Interviewer: How does a small helical protein hold a surface where methionines, prolines and other greasy side chains lie among charged ones? The target is an AraC-type arabinose-binding/dimerisation domain-containing protein from Actinomycetota.

Target sequence: MSTEATTRPRRGISIFRAEEAIPIVETDFMAMPQMTGEALAAGGPEIFMASAPGTDVRVAVRQTPEEGGFSILHVWFKADYPVPRHSHDADCLYYIVSGSAIMGTQTLRPGDGFFIPAGAPYGYNAGPEGVELLEIRHCVAQFNLQMLESNAGKWAAMADTIASHREAWEADTVSPTLAANRAAGAAST

Starting binder, 63 residues: MFSLAKKTQFLIDFYSQRRAELIAEGDPADADLIAALARSIEKLKEMQGFTQADVDEYLASLR

Folding the sequences together gives this model.
Amino acid sequence: MSTEATTRPRRGISIFRAEEAIPIVETDFMAMPQMTGEALAAGGPEIFMASAPGTDVRVAVRQTPEEGGFSILHVWFKADYPVPRHSHDADCLYYIVSGSAIMGTQTLRPGDGFFIPAGAPYGYNAGPEGVELLEIRHCVAQFNLQMLESNAGKWAAMADTIASHREAWEADTVSPTLAANRAAGAAST
Amino acid sequence: MFSLAKKTQFLIDFYSQRRAELIAEGDPADADLIAALARSIEKLKEMQGFTQADVDEYLASLR
């Protein structure tokens, strides 16, 4: 008898709109951060949560491994936002679309990028104008966050940055990419 | 729209589950981690009632 009730979905051309991307915190796409005992003692979880006004991370594309597809996070880290040392359980390709990222002695600008293999520790800071970047993964249904920053001084420095930037971050509600798209749309009418 | 309280609750639930798992495993080497998780869970619960000014005051206290 027929077994056709369980056919795989067809893949076609699809369009993703920046304005329709879903905040990652409203999804289950990234697991909640795991922290070391030292990071916990330094106030890491509390500092991490307090940093939220400095971030706008959205799931722009989420195709499943069954689709053979990609995921894209559109990440906006606002002025000077410090991304602590961490790792993920999936490879990730990064691409800068606005502002700058500071990774060690390297300043990365629009058109620059970097690759982080699964398990590799890394961190960076948003530049003084902030940074927008894409995080691109292939065949990933979900990924983790292992927070690897264990230095209490670095956590305290992050707390200082949050305290000094919170009001400016909260007032800054439209990313450069979204602003440019809105301006282009208005000009074409 | 997510508030600080909702985001904080997701983390409280995650760490509470992680702590329960470590306790069930019973490894003595995890004793300090289990205690650190308990302290973080309690602070996060307090933070659910924080205004932005309360958050700033807390962050300043870490200096």
């Amino acid at each position: 008898m027929s077994t056709e009730a369980t056919t795989r979905p067809r893949r076609g051309i699809s369009i993703f709109r920046a304005e329709e991307a879903i905040p990652i915190v409203e999804t289950d796409f990234m697991a909640m951060p795991q922290m070391t005992g030292e990071a916990l003692a330094a106030g890491g979880p509390e500092i991490f949560m307090a940093s939220a006004p400095g971030t706008d991370v959205r799931v722009a594309v989420r195709q499943t491994p069954e689709e053979g597809g990609f995921s894209i996070l559109h990440v906006w880290f606002k002025a000077d936002y410090p991304v602590p040392r961490h790792s993920h359980d999936a490879d990730c390709l990064y691409y800068i679309v606005s502002g700058s990222a500071i990774m060690g002695t390297q300043t990365l600008r629009p058109g620059d990028g970097f690759f982080i293999p699964a398990g590799a520790p890394y961190g960076y800071n948003a530049g003084p104008e902030g940074v927008e970047l894409l995080e691109i993964r292939h065949c990933v249904a979900q990924f983790n966050l292992q927070m690897l920053e264990s230095n209490a001084g670095k956590w305290a420095a992050m707390a200082d940055t949050i305290a000094s930037h919170r009001e400016a971050w909260e007032a800054d509600t439209v990313s450069p990419t979204l602003a440019a798209n809105r301006a282009a749309g208005a000009a074409s009418t | 729209m997510f508030s600080l309280a909702k985001k904080t609750q997701f983390l409280i639930d995650f760490y509470s589950q992680r702590r329960a798992e470590l306790i069930a495993e019973g490894d003595p080497a995890d004793a300090d981690l289990i205690a650190a998780l308990a302290r973080s869970i309690e602070k996060l619960k307090e933070m659910q009632g924080f205004t932005q000014a309360d958050v700033d005051e807390y962050l300043a206290s870490l200096r």

Designer: It has to cover the greasy parts without stranding the charges. All structures and outcomes here are computed, not measured.

Interviewer: In the binder's first helix, Phe10 rests on target Met32. Is predicted binding better after phenylalanine 10 to leucine, or not?

Designer: Far better, and this becomes the incumbent, the design to beat. Leu10 still meets Met32, so a smaller, nonaromatic side chain perhaps fits there more easily.

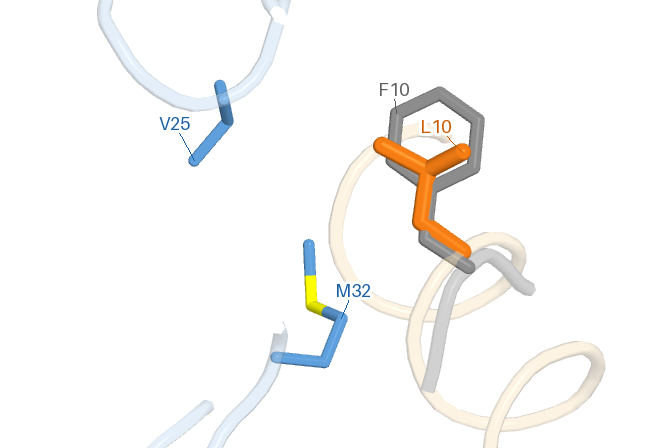
Phenylalanine 10 to leucine near Val25 and Met32, with old side chain gray, new orange and target blue. In every panel, a dashed line is a polar contact in that particular model; the description keeps to bonds found in a majority of the models.

Interviewer: Binder Lys7 touches target Val25 and Met49. Claim: the lysine 7 to methionine design and the incumbent bind about equally in the model. True or false?

Designer: True, so the incumbent stays. Met7 adds target Phe48, but binder Leu10 loses Met32, and the two may cancel.

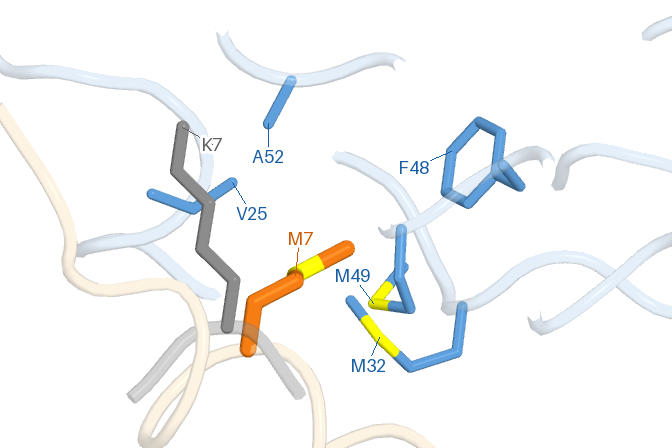
Lysine 7 to methionine, with target Val25, Met32, Phe48, Met49 and Ala52.

Interviewer: Binder Ser40 grazes target Leu40, Pro45 and Glu46, Lys43 touches Glu46, and Asp56 forms a salt bridge with target Arg166. Do serine 40 to valine, lysine 43 to histidine and aspartate 56 to glutamine together make a better predicted binder?

Designer: No, a far worse one. Val40 sits against Leu40 and Pro45, and His43 hydrogen-bonds to Glu46, but neutral Gln56 gives up the salt bridge. That may be costly, though no substitution is isolated.

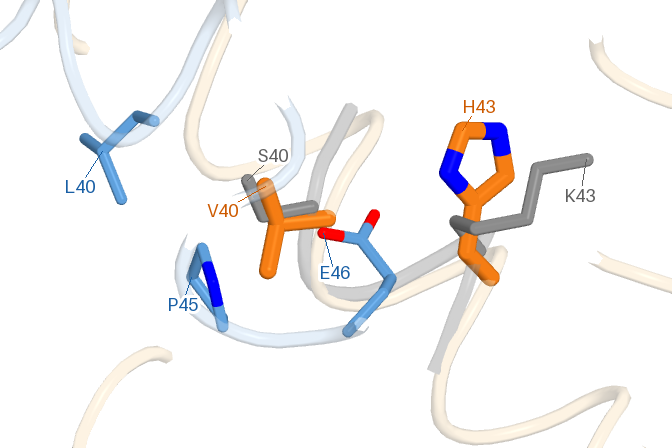
Serine 40 to valine and lysine 43 to histidine, with target Leu40, Pro45 and Glu46.

Interviewer: Binder Leu11 nestles among target Met32, Pro33, Pro45 and Met49. Would swapping the incumbent for the leucine 11 to tyrosine design improve our hit?

Designer: No, a predicted setback. Tyr11 keeps those partners and adds target Phe48, but its bulk or hydroxyl may suit this greasy hollow poorly.

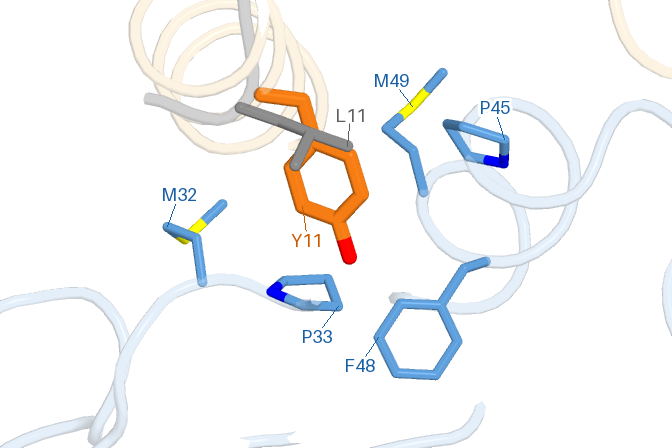
Leucine 11 to tyrosine, with target Met32, Pro33, Pro45, Phe48 and Met49.

Interviewer: Tyr58, in the binder's third helix, lies against target Glu46. Is modelled binding better after tyrosine 58 to glycine?

Designer: It's far worse, and the binder cannot be placed reliably. Losing the ring probably removes support for the interface, and glycine can loosen a helix.

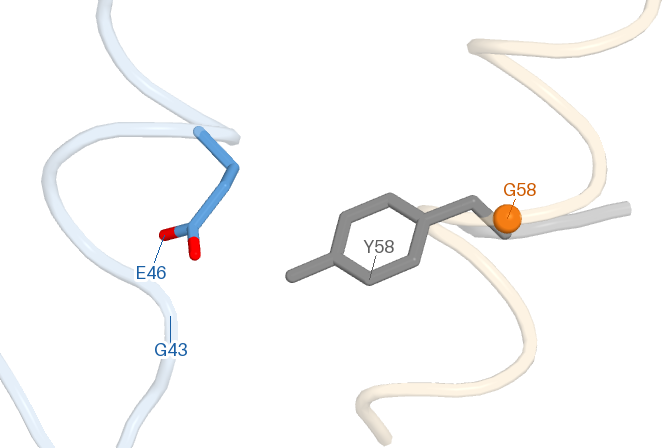
Tyrosine 58 to glycine, with target Gly43 and Glu46.

Interviewer: Claim: tyrosine 58 to aspartate, at that same contact with Glu46, leaves predicted binding about equal. True or false?

Designer: False; it's far worse, again with no trustworthy placement. Aspartate might repel Glu46, but glycine fares badly too, so the missing ring is the likelier shared cause.

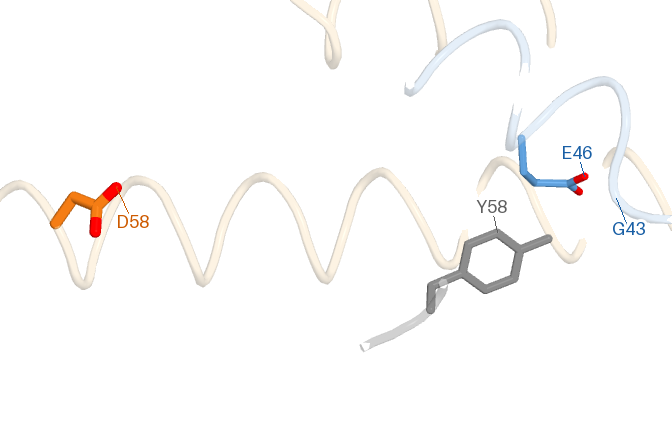
Tyrosine 58 to aspartate, laid onto the earlier pose, with target Gly43 and Glu46.

Interviewer: Met47, in the binder's second helix, also touches target Glu46. Does methionine 47 to isoleucine make a better binder?

Designer: No, a far worse one by prediction. Ile47 still touches Glu46, so contacts don't explain it. A stiff, branched side chain may fit less well.

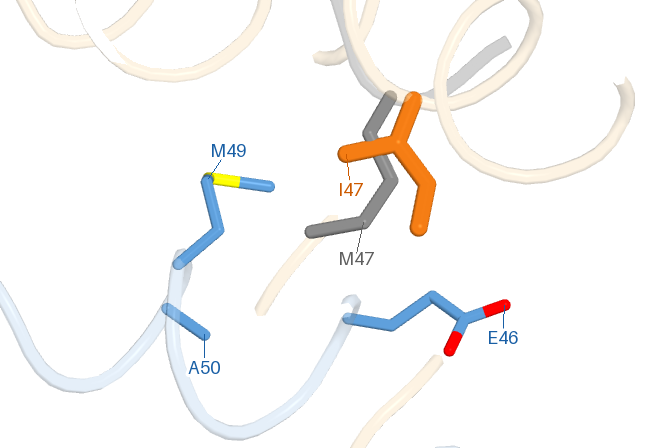
Methionine 47 to isoleucine, with target Glu46, Met49 and Ala50.

Interviewer: Binder Leu59 sits against target Ala159, Ile162 and Ala163. Would taking leucine 59 to tyrosine improve our hit?

Designer: No, a large predicted setback, leaving the binding arrangement uncertain. The ring is probably too big for this close approach to a target helix.

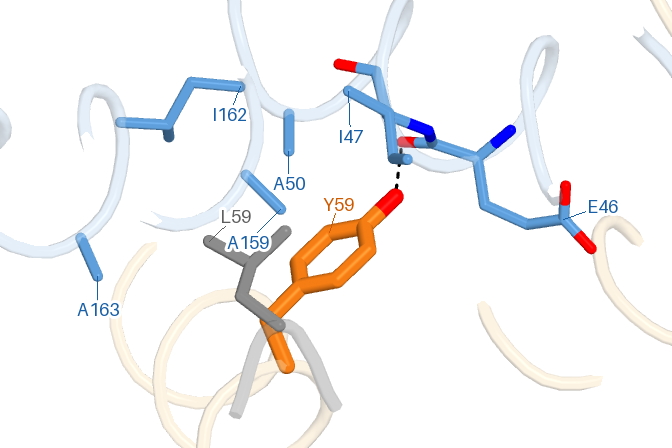
Leucine 59 to tyrosine, with target Glu46, Ile47, Ala50, Ala159, Ile162 and Ala163.

Interviewer: Binder Thr8 only brushes target Met49. Is predicted binding better after threonine 8 to arginine, or not?

Designer: Better, yes, and it's the new incumbent. Arg8 lies against Met49, while binder Lys7 and Leu11 gain target Phe48, and Leu10 gains target Val25. The first helix may be seated more snugly.

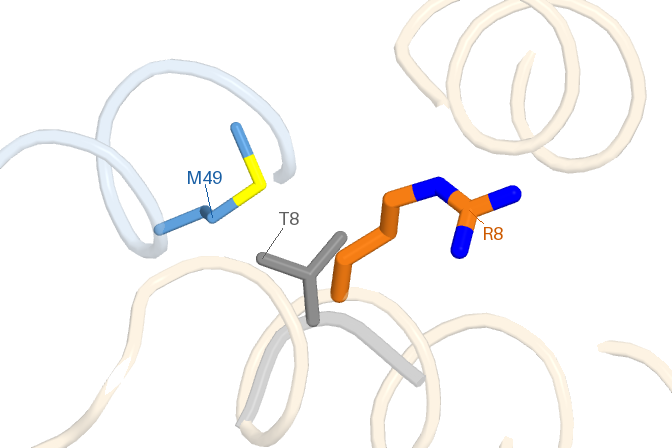
Threonine 8 to arginine, with target Met49.

Interviewer: Binder Leu11 now touches target Met32, Pro33 and Phe48, Phe14 touches Met32 and Gln34, and Asp56 pairs with Arg166. Claim: leucine 11 to tryptophan, phenylalanine 14 to leucine and aspartate 56 to tryptophan together match the incumbent. True or false?

Designer: False; predicted binding is far worse. Trp11 adds target Met35 and Pro45, and Trp56 hydrogen-bonds to target Ala50's backbone. But the salt bridge goes, Leu14 loses Gln34, and binder Lys7 and Arg8 leave Met49. Any of these losses could matter.

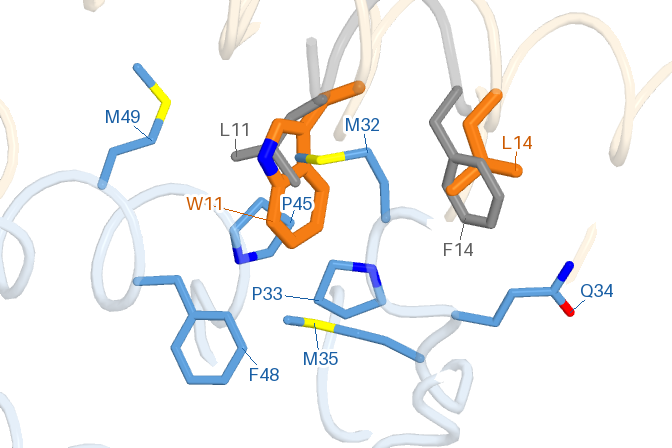
Leucine 11 to tryptophan and phenylalanine 14 to leucine, with target Met32 through Met35, Pro45, Phe48 and Met49.

Interviewer: Binder Phe2 touches target Val25 and Ala52, Phe14 touches Met32 and Gln34, and Leu37 touches target Leu40. Do phenylalanine 2 to valine, phenylalanine 14 to tryptophan and leucine 37 to phenylalanine make a better binder?

Designer: No, a far worse one in the model. Val2 loses Ala52, Trp14 trades Gln34 for target Pro33, and Phe37 keeps Leu40. Binder Leu11 loses Pro33, suggesting crowding, but the blame can't be divided.

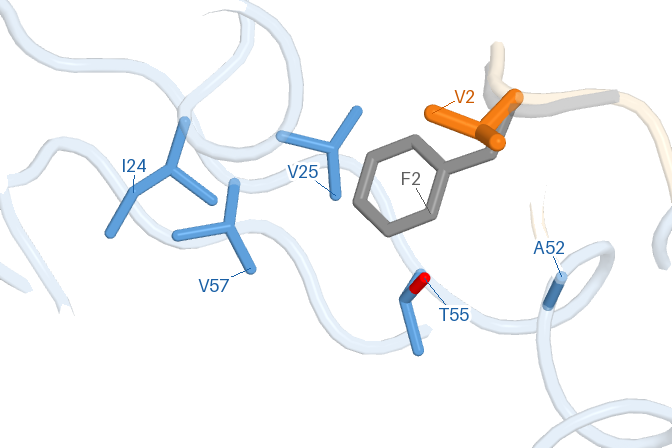
Phenylalanine 2 to valine, with target Ile24, Val25, Ala52, Thr55 and Val57.

Interviewer: Binder Gln17 has no lasting partner, Leu37 meets target Leu40, and Gln52 touches target Arg166 and hydrogen-bonds to Glu170. Would glutamine 17 to arginine, leucine 37 to isoleucine and glutamine 52 to serine improve our hit?

Designer: Yes, a predicted improvement, and all three enter the incumbent. Arg17 stays free, Ile37 only skims Leu40, and Ser52 hydrogen-bonds to Arg166 instead of Glu170. That bond may help, but credit belongs to the set.

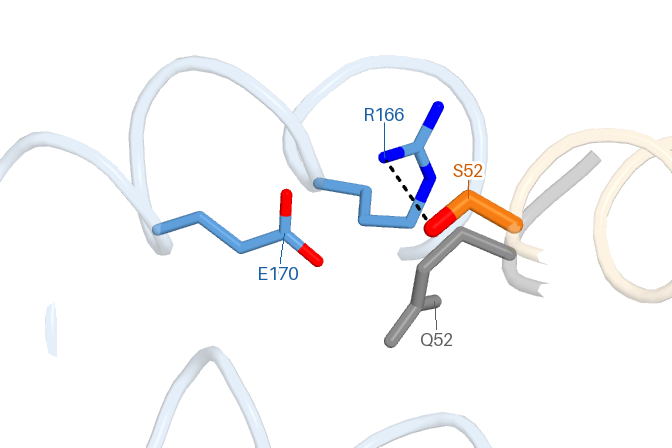
Glutamine 52 to serine, with target Arg166 and Glu170.

Interviewer: Binder Arg18 just reaches target Gln34. Is modelled binding better after arginine 18 to threonine?

Designer: No, it's worse. Thr18 has no consistent target partner. So faint a lost contact explains little; threonine may also suit the helix less.

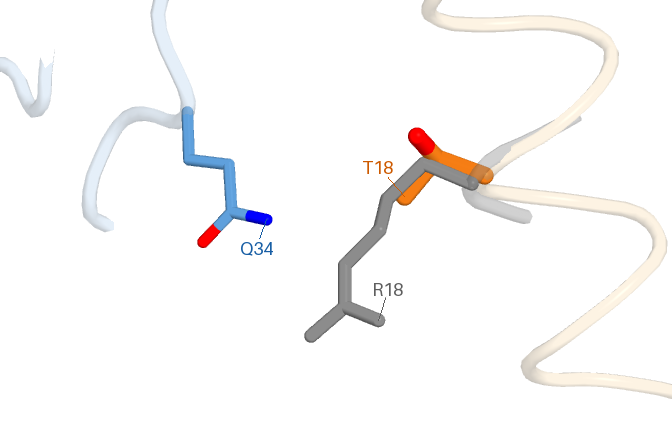
Arginine 18 to threonine, with target Gln34.

Interviewer: Binder Ser40 lightly contacts target Leu40, Pro45 and Glu46. Claim: serine 40 to arginine binds about as well as the incumbent. True or false?

Designer: False; it's predicted to bind far worse. Arg40 hydrogen-bonds to the backbone of target Leu40 and Ala41, but the binder shifts, and its Leu4 and Arg8 lose target Met49. There is probably too little room.

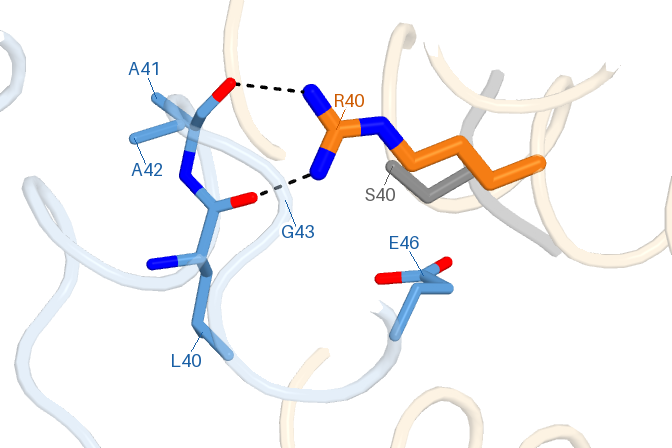
Serine 40 to arginine, with the old binder laid onto the new pose, beside target Leu40 through Gly43 and Glu46.

Interviewer: Binder Arg8 lies along target Met49. Does arginine 8 to lysine make a better predicted binder?

Designer: No, a far worse one. Lys8 keeps the charge and the Met49 contact, so neither explains the drop. Arginine's broad, flat tip may offer something lysine and threonine lack.

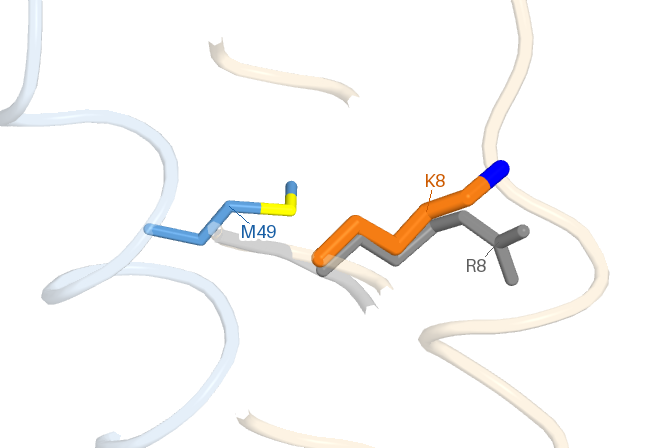
Arginine 8 to lysine, with target Met49.

Interviewer: Binder Val55 touches target Ala50. Would switching to valine 55 to leucine improve our hit?

Designer: No, the predicted change is lateral, and the incumbent stays. Leu55 still touches Ala50, so either hydrophobic side chain seems to serve.

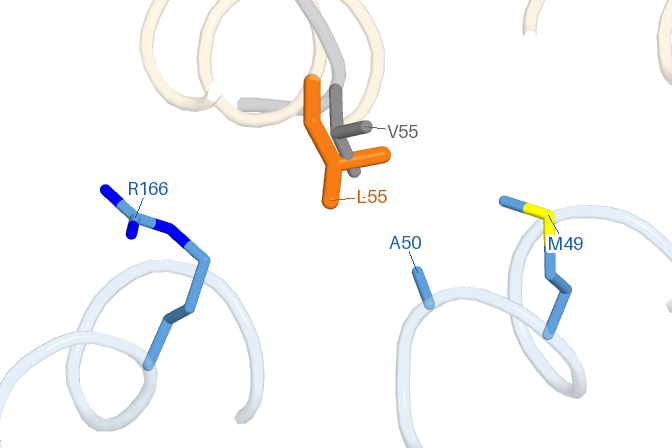
Valine 55 to leucine, with target Met49, Ala50 and Arg166.

Interviewer: Which design comes out best?

Designer: The one carrying Arg8, Leu10, Arg17, Ile37 and Ser52. It is predicted to bind far better than the start, with a confidently modelled interface.

Final sequence: MFSLAKKRQLLIDFYSRRRAELIAEGDPADADLIAAIARSIEKLKEMQGFTSADVDEYLASLR

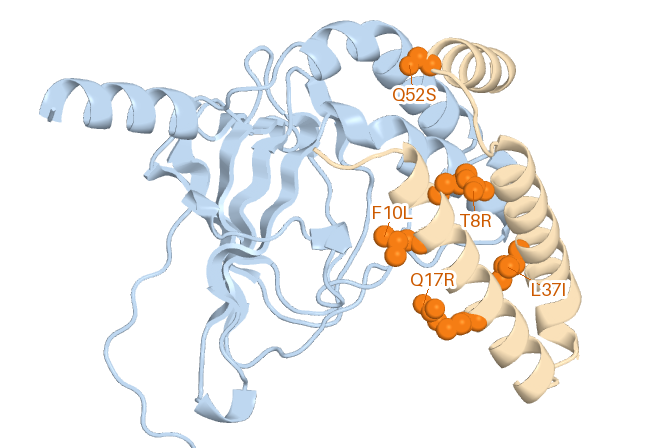
The final complex, target pale blue and binder pale orange, with side chains changed from the start as orange spheres.

Interviewer: What does this target want from a binder?

Designer: The predictions favor leucines at binder positions 10 and 11 against the greasy patch around target Met32, with arginine at 8 on Met49. Binder Phe14 and Tyr15 extend that cover, Tyr15 hydrogen-bonding to target Pro33's backbone. They favor binder Met47 and Tyr58 against target Glu46, Leu59 against Ala159, Ile162 and Ala163, and keeping Arg18. At the polar edge, binder Ser52 and Asp56 hold target Arg166 and Arg63 pairs with target Asp160, though none is tested alone.

They argue against aromatic rings at binder positions 10, 11 and 59, a long side chain at 40, and losing the ring at 58. Even lysine at 8 or isoleucine at 47 is costly, and extra contacts alone don't ensure better predicted binding.